# Side-chain swaps in a nanobody directed at an Smr domain-containing protein

## Sequences and binding site

Target, an Smr domain-containing protein from Lentisphaerota (possibly one domain of it): MSSKKNKKVMYHYDMELDLHGCNAEDAIVLLDRTILANENSSIMVIHGKGSGILRRAVRDFLKGNRFVRDVHYGEDINIIGADGITVVYTL

Starting nanobody (VHH): EVQLVESGGGLVQPGRSLTLSCAASGFTFSGTFSGWYRQAPGKQRELVAAIYRRYTTYADSVKGRFTISRDNAKNSIYLQMNSLRPEDTALYYCAALLPGEIEPYWGQGTQVTVSS

Structure prediction before any mutation:
């Protein structure tokens, strides 16, 4: 049984996907394949802050993705690493 | 025809290690998103680890204990499972998502049982 904490430090997820250091093309392929591979799941996507290019590419790809139920931006959910993280909920 | 054949499962004591192997025919693992799933009785099948090019990803529950790798010469992927726990008991499947496809190819599974 997983537990949820009321503290700002922890957020539950089923899988971590670390995209830092990836070029944008590989990152989007990896994200797409990971979404397809993880039905009814939550994925913590770590894209970093950097210039914002990878973050924007990731977040733009997620908009309208038919296998994505919901997206929470790290800065909106008070987690460590905030605007370097996006949490994806898959169908 | 695409085939995935798993091996290396077995009965082991908690804290021990196992290595799972999966050999592919009909396609090459290089260029695919491929990995290992597991299904415990009464549970949904879950992705445990995956590899795409030089990138790997892991379920939170196995991070730091399991390592996926690929040997392109043998057209095989492996799952090194260390510090095994009873909760890791499951039927483990090899799977591959080929480029452009949305449904994985699956192996038949290999049983891992962790019990004292």
């Amino acid at each position: 049984m997983s537990s949820k904490k009321n503290k700002k430090v922890m957020y539950h997820y089923d899988m971590e996907l670390d995209l830092h250091g990836c070029n944008a093309e590989d990152a989007i392929v990896l994200l797409d394949r990971t979404i397809l591979a993880n039905e009814n799941s939550s994925i913590m996507v770590i894209h970093g802050k950097g210039s914002g290019i990878l973050r924007r590419a990731v977040r733009d790809f997620l908009k309208g993705n038919r296998f994505v139920r919901d997206v929470h931006y790290g800065e909106d959910i008070n987690i460590i690493g905030a605007d370097g993280i996006t949490v994806v909920y898959t169908l | 025809e695409v085939q995935l054949v798993e091996s290396g499962g077995g009965l082991v004591q908690p804290g021990r290690s196992l290595t799972l192997s999966c050999a592919a025919s009909g396609f090459t693992f290089s260029g695919t998103f491929s990995g290992w799933y597991r299904q415990a009785p009464g549970k949904q099948r879950e992705l445990v680890a995956a590899i795409y090019r030089r990138y790997t990803t892991y379920a939170d529950s196995v991070k730091g204990r399991f390592t996926i790798s690929r040997d392109n010469a043998k057209n095989s992927i492996y799952l090194q499972m260390n510090s095994l726990r009873p909760e890791d008991t499951a039927l483990y499947y090899c799977a591959a998502l080929l480029p452009g496809e949305i449904e994985p190819y699956w192996g038949q599974g290999t049983q891992v049982t962790v019990s004292s």

Residues were numbered sequentially along each chain, without an antibody numbering scheme. All structures and binding effects were computed, and none of these nanobodies was made or assayed.

The site centred on a helical stretch of the target from D26 to A37. Nanobody CDR2 residues Y52, R53 and Y55 gathered at the D26 end, F33 of CDR1 lay along the helix, and CDR3 met target R33 and L36. Alongside, nanobody T57 and framework residues L47, D60 and K63 contacted the target loop and strand spanning Y13 to E16.

## The helical face and its surroundings

The first candidate, F33→Y + L97→N, had lower predicted affinity than the starting design. Nanobody F33 had rested against target L30, R33, T34 and A37, and nanobody L97 against target R33, but the new side chains could not be placed reliably. Both swaps added polarity to a largely nonpolar contact, and their effects could not be separated.

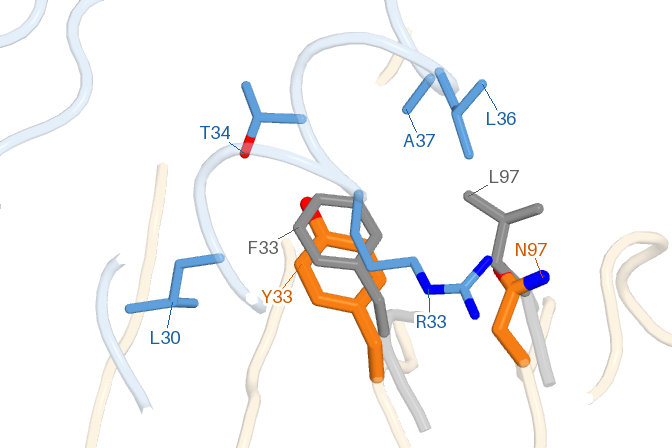
F33→Y + L97→N, with old side chains in gray, new ones in orange, and target L30, R33, T34, L36 and A37 in blue. These views use one predicted model apiece and draw its polar contacts as dashes; the text counts only contacts that most of the models share.

With Y52→D + Y55→L, predicted affinity fell sharply. Nanobody Y52 had covered target V29 and L30, while Y55 had lain against target C22, D26 and L30 and hydrogen-bonded to D26. No dependable binding geometry emerged. Losing both rings and bringing a carboxylate near target D26 were plausible causes.

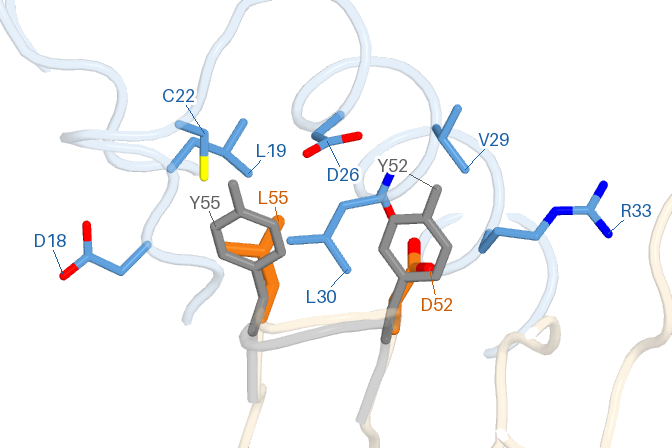
Y52→D + Y55→L overlaid on the earlier pose, near target C22, D26, V29 and L30.

F33→N was predicted to impair binding severely. The resulting complex was uncertain, but a short, polar amide probably could not replace the phenyl ring across target L30, R33, T34 and A37.

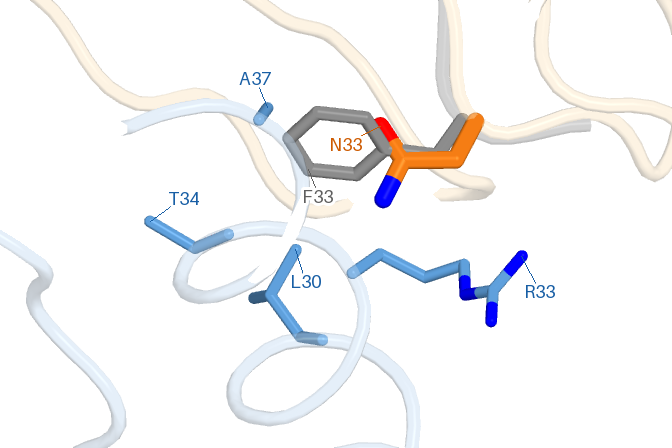
F33→N superposed on the earlier pose, with target L30, R33, T34 and A37.

L97→R also gave a large predicted loss. Leucine had leaned on target R33, whose aliphatic stem can support nonpolar packing. The new arginine had no well-defined placement, and repulsion between the two positive charges was a possible explanation.

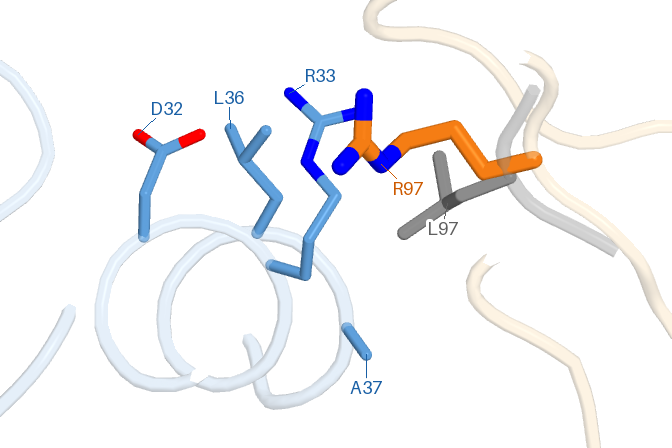
L97→R laid onto the earlier pose, beside target D32, R33, L36 and A37.

For Y55→N, predicted affinity was much lower. Although asparagine can form hydrogen bonds, it probably lacked the reach to engage target D26 as tyrosine had, and the surface to cover target C22 and L30. The model was too uncertain to confirm this.

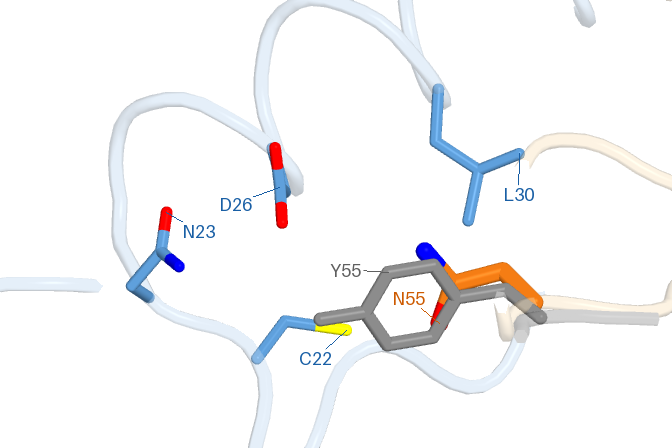
Y55→N on the earlier pose, with target C22, N23, D26 and L30.

Y55→E + A59→L was expected to reduce affinity greatly. Nanobody A59 had only grazed target D14 and M15, whereas the swap at 55 replaced a hydrogen-bond donor to target D26 with a like charge. Glutamate was thus the likelier cause, though the pair yielded no reliable structure and neither swap was examined alone.

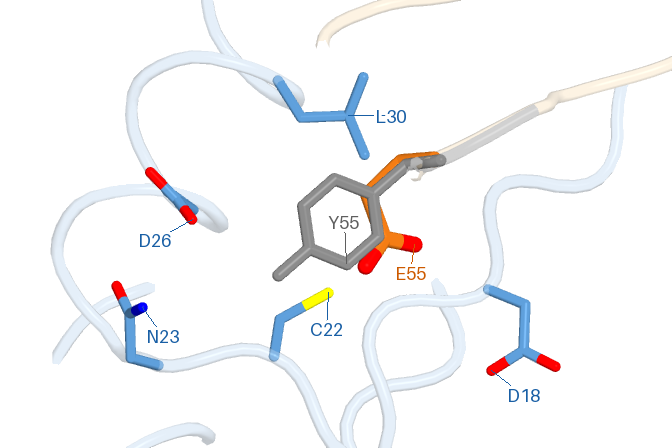
Y55→E overlaid on the earlier pose, near target C22, D26 and L30.

Predicted affinity fell steeply with F33→E. A salt bridge to target R33 was conceivable, but no credible bound arrangement was found. As with asparagine, the result suggested that the ring's nonpolar contact with the helix was hard to replace.

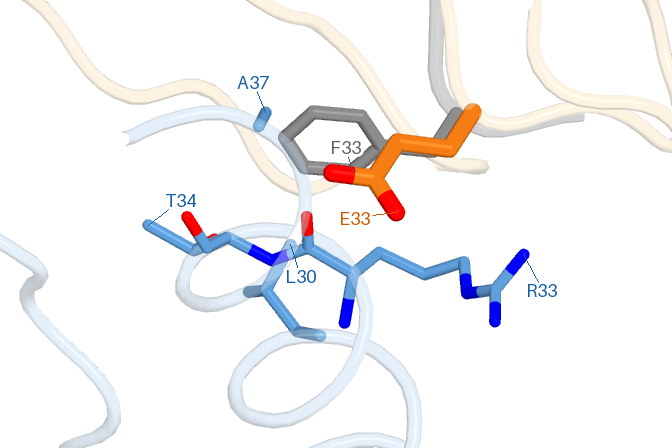
F33→E superposed on the earlier pose, facing target L30, R33, T34 and A37.

Y52→T produced a large predicted loss. Its contacts could not be established, but the small, branched threonine probably fell short of the target V29 and L30 surface that tyrosine had covered.

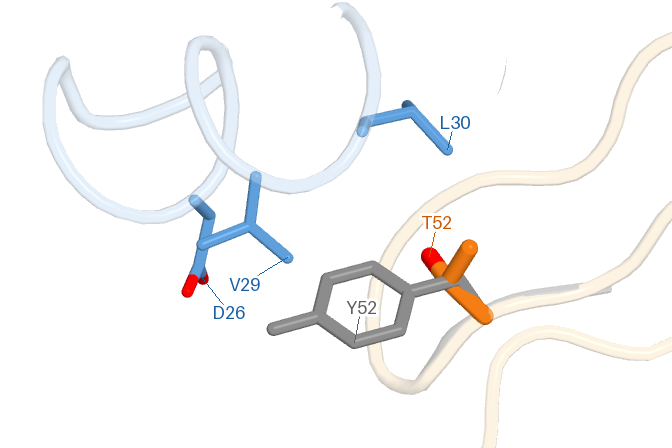
Y52→T laid onto the earlier pose, with target D26, V29 and L30.

Y52→V + Y55→V was predicted to impair binding strongly. The pair removed both rings and the hydroxyl that had bonded to target D26, leaving the binding mode unresolved. Hydrophobic character alone appeared insufficient at this end of the helix.

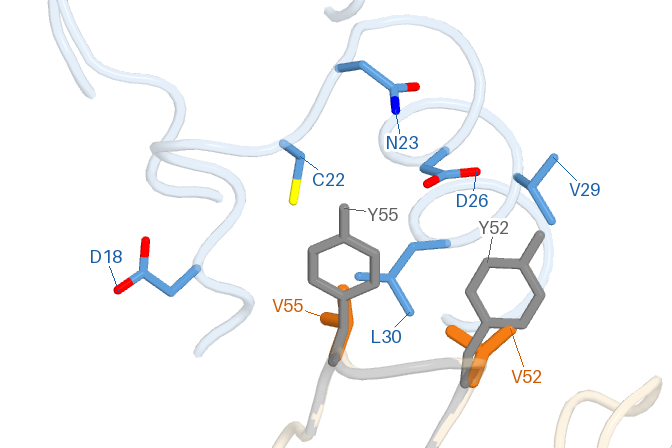
Y52→V + Y55→V on the earlier pose, beside target C22, D26, V29 and L30.

With Y52→W, predicted affinity rose sharply. Tryptophan kept the contacts with target V29 and L30 and extended to D26, suggesting that the broader indole covered the helix more fully. Packing was lost between nanobody F33 and target L30 and between nanobody R53 and target D26, although the latter pair kept its salt bridge. This candidate replaced the starting design as the best design so far.

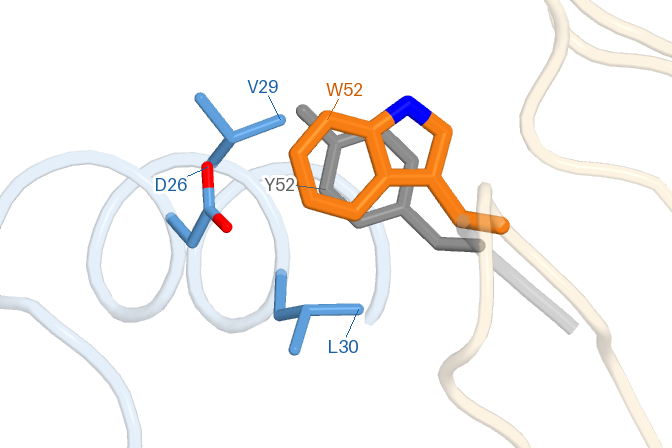
Y52→W against target D26, V29 and L30.

On the W52 background, F33→Y was expected to reduce affinity substantially. Phenylalanine had contacted target R33, T34 and A37, and tyrosine could not be positioned with confidence. The only difference was a hydroxyl, which may have been crowded or buried without a partner. The predicted loss exceeded that of the first candidate, which included this swap on another background, and the contacts did not explain why.

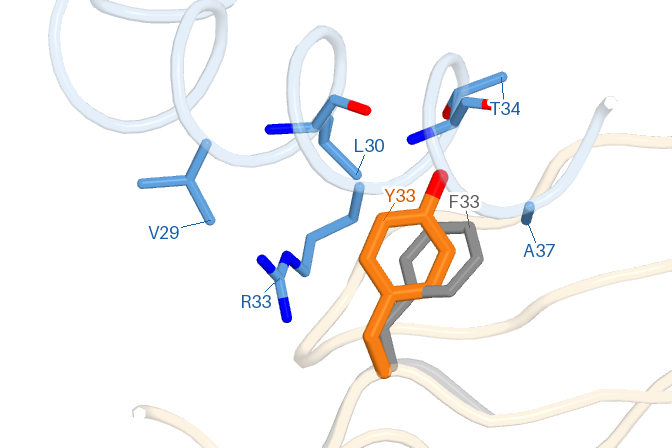
F33→Y overlaid on the earlier pose, with target L30, R33, T34 and A37.

R53→F left predicted affinity far below that of the best design so far. Arginine had formed a salt bridge with target D26, which a neutral ring cannot reproduce. No trustworthy complex was obtained, but loss of that charge pairing was the simplest interpretation.

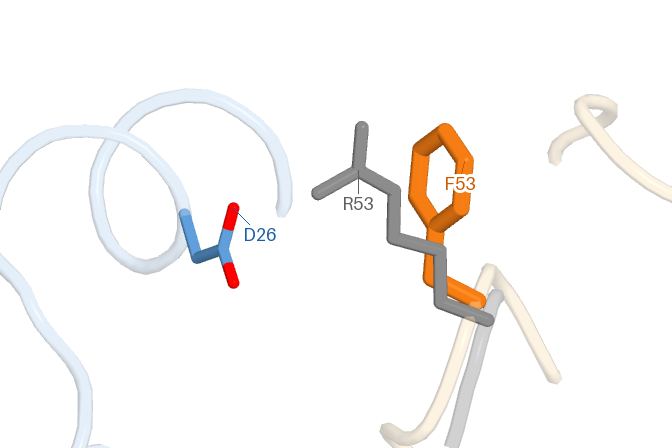
R53→F superposed on the earlier pose, next to target D26.

A large predicted loss followed Y55→K. Lysine could in principle have paired with target D26, but its placement remained uncertain. Together with the other swaps at 55, this suggested that a complementary charge could not replace a ring that both covered target C22 and L30 and presented a hydroxyl to D26.

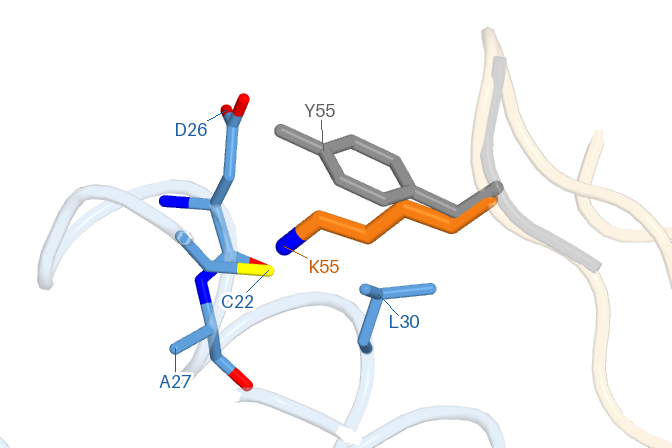
Y55→K on the earlier pose, with target C22, D26, A27 and L30.

## The strand edge and the adjoining helix

T57→H was predicted to impair binding markedly. Threonine had hydrogen-bonded to the backbone of target E16, and the histidine candidate gave no settled arrangement. The imidazole may have fitted poorly beside the strand, giving up that bond without compensation.

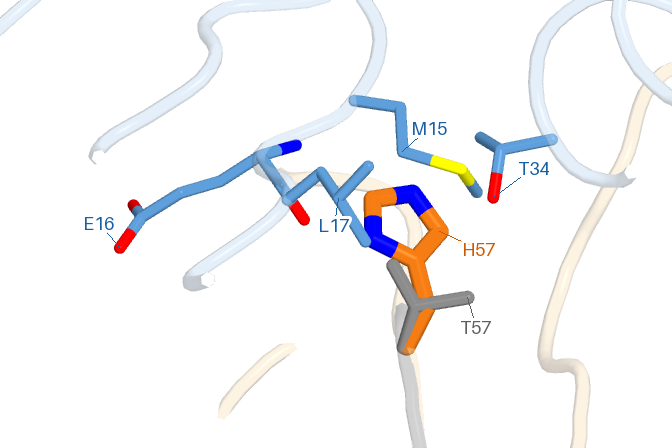
T57→H laid onto the earlier pose, near target M15, E16, L17 and T34.

A59→K was expected to enhance affinity. Like alanine, lysine only brushed target D14 and M15, so its direct contacts did not explain the result, although longer-range attraction to the acidic D14 was possible. K59 was carried forward with W52 in the best design so far.

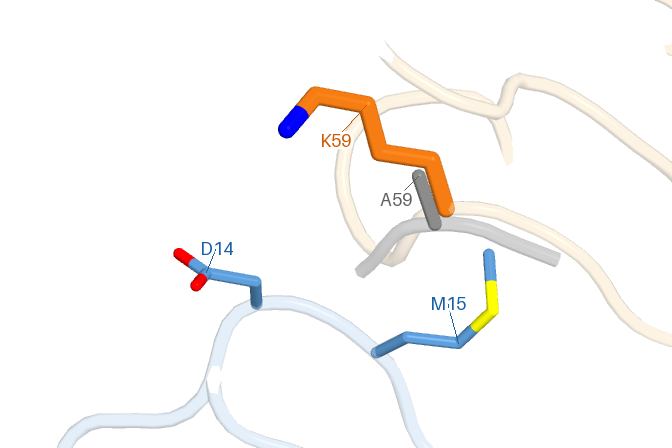
A59→K beside target D14 and M15.

For W52→M + L97→E, predicted affinity was far lower. In the best design so far, nanobody W52 had covered target D26, V29 and L30, and L97 had touched target R33 and L36. The new contacts were indeterminate. Removing the indole, placing a charge beside target L36, or both could have been responsible.

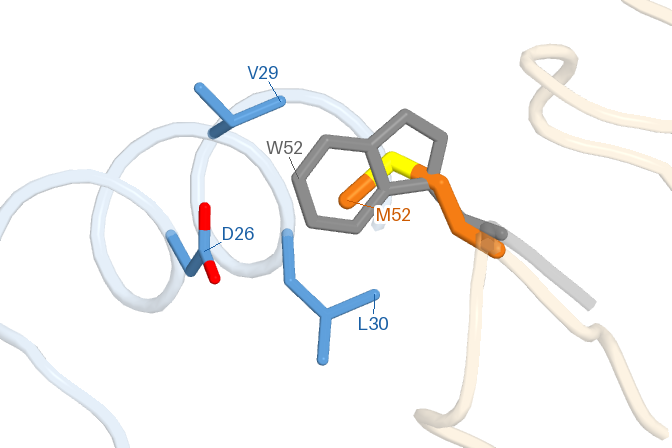
W52→M with target D26, V29 and L30.

F33→H + T57→R brought a large predicted loss. Nanobody F33 had spanned target L30, R33, T34 and A37 on this background, while T57 had met target M15 and the E16 backbone. Without a reliable model, the effect of a more polar ring at 33 could not be distinguished from that of a long, charged side chain at 57.

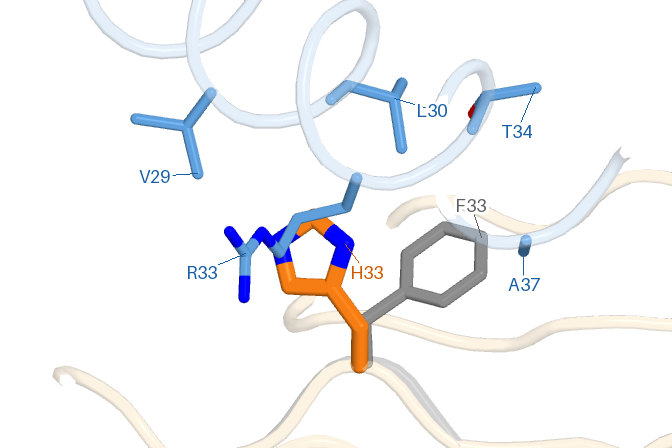
F33→H overlaid on the earlier pose, facing target L30, R33, T34 and A37.

T57→I + L97→F was predicted to improve binding, and both swaps were kept. Isoleucine gave up the hydrogen bond to target E16 but retained contact with target M15 and reached T34. Phenylalanine lay against target L36 and A37, where leucine had met R33 and L36. Elsewhere, nanobody F33 lost contact with target T34, and the nanobody L98 backbone lost its hydrogen bond to target R33. Better nonpolar packing presumably outweighed these losses, though neither swap could be credited alone.

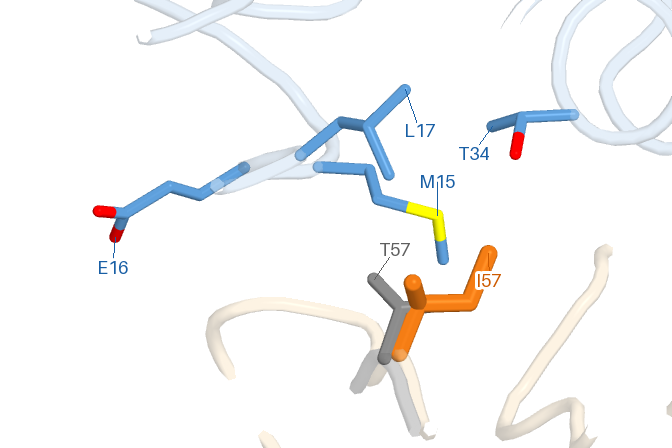
T57→I with target M15, E16, L17 and T34.

## The whole interface

The best design overall carried Y52→W + T57→I + A59→K + L97→F. Its interface was modelled with confidence, and its predicted affinity was much higher than that of the starting design.

Final nanobody: EVQLVESGGGLVQPGRSLTLSCAASGFTFSGTFSGWYRQAPGKQRELVAAIWRRYTIYKDSVKGRFTISRDNAKNSIYLQMNSLRPEDTALYYCAAFLPGEIEPYWGQGTQVTVSS

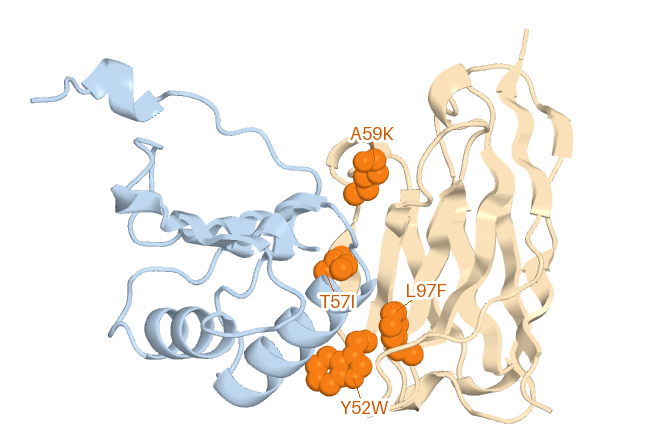
The final complex, with the target in pale blue, the nanobody in pale orange and the side chains that differ from the start as orange spheres.

The predictions favored aromatic coverage of the target helix. This meant tryptophan at nanobody position 52 over target D26, V29 and L30, tyrosine at 55 for both packing and a hydrogen bond to target D26, and phenylalanine at 33 against target R33 and A37. As a pair, isoleucine at 57 and phenylalanine at 97 were favored on the flanks, near target M15 and L36 respectively.

Around this core, the models favored positive charge facing acidic target residues, most clearly arginine at 53 opposite target D26. Lysine at 59 was also preferred, for no evident structural reason. The final model contained further salt bridges, from nanobody R54 to target D26 and from nanobody K63 to target E16, along with framework hydrogen bonds from Y37, Q44 and D60, but these positions were never varied.

The predictions argued against smaller or nonaromatic side chains at nanobody positions 52 and 55, added polarity at 33 (even a single hydroxyl), loss of the salt bridge at 53, histidine at 57 and arginine at 97. Arginine at 57 and asparagine or glutamate at 97 also appeared unfavorable, although that evidence came only from paired swaps.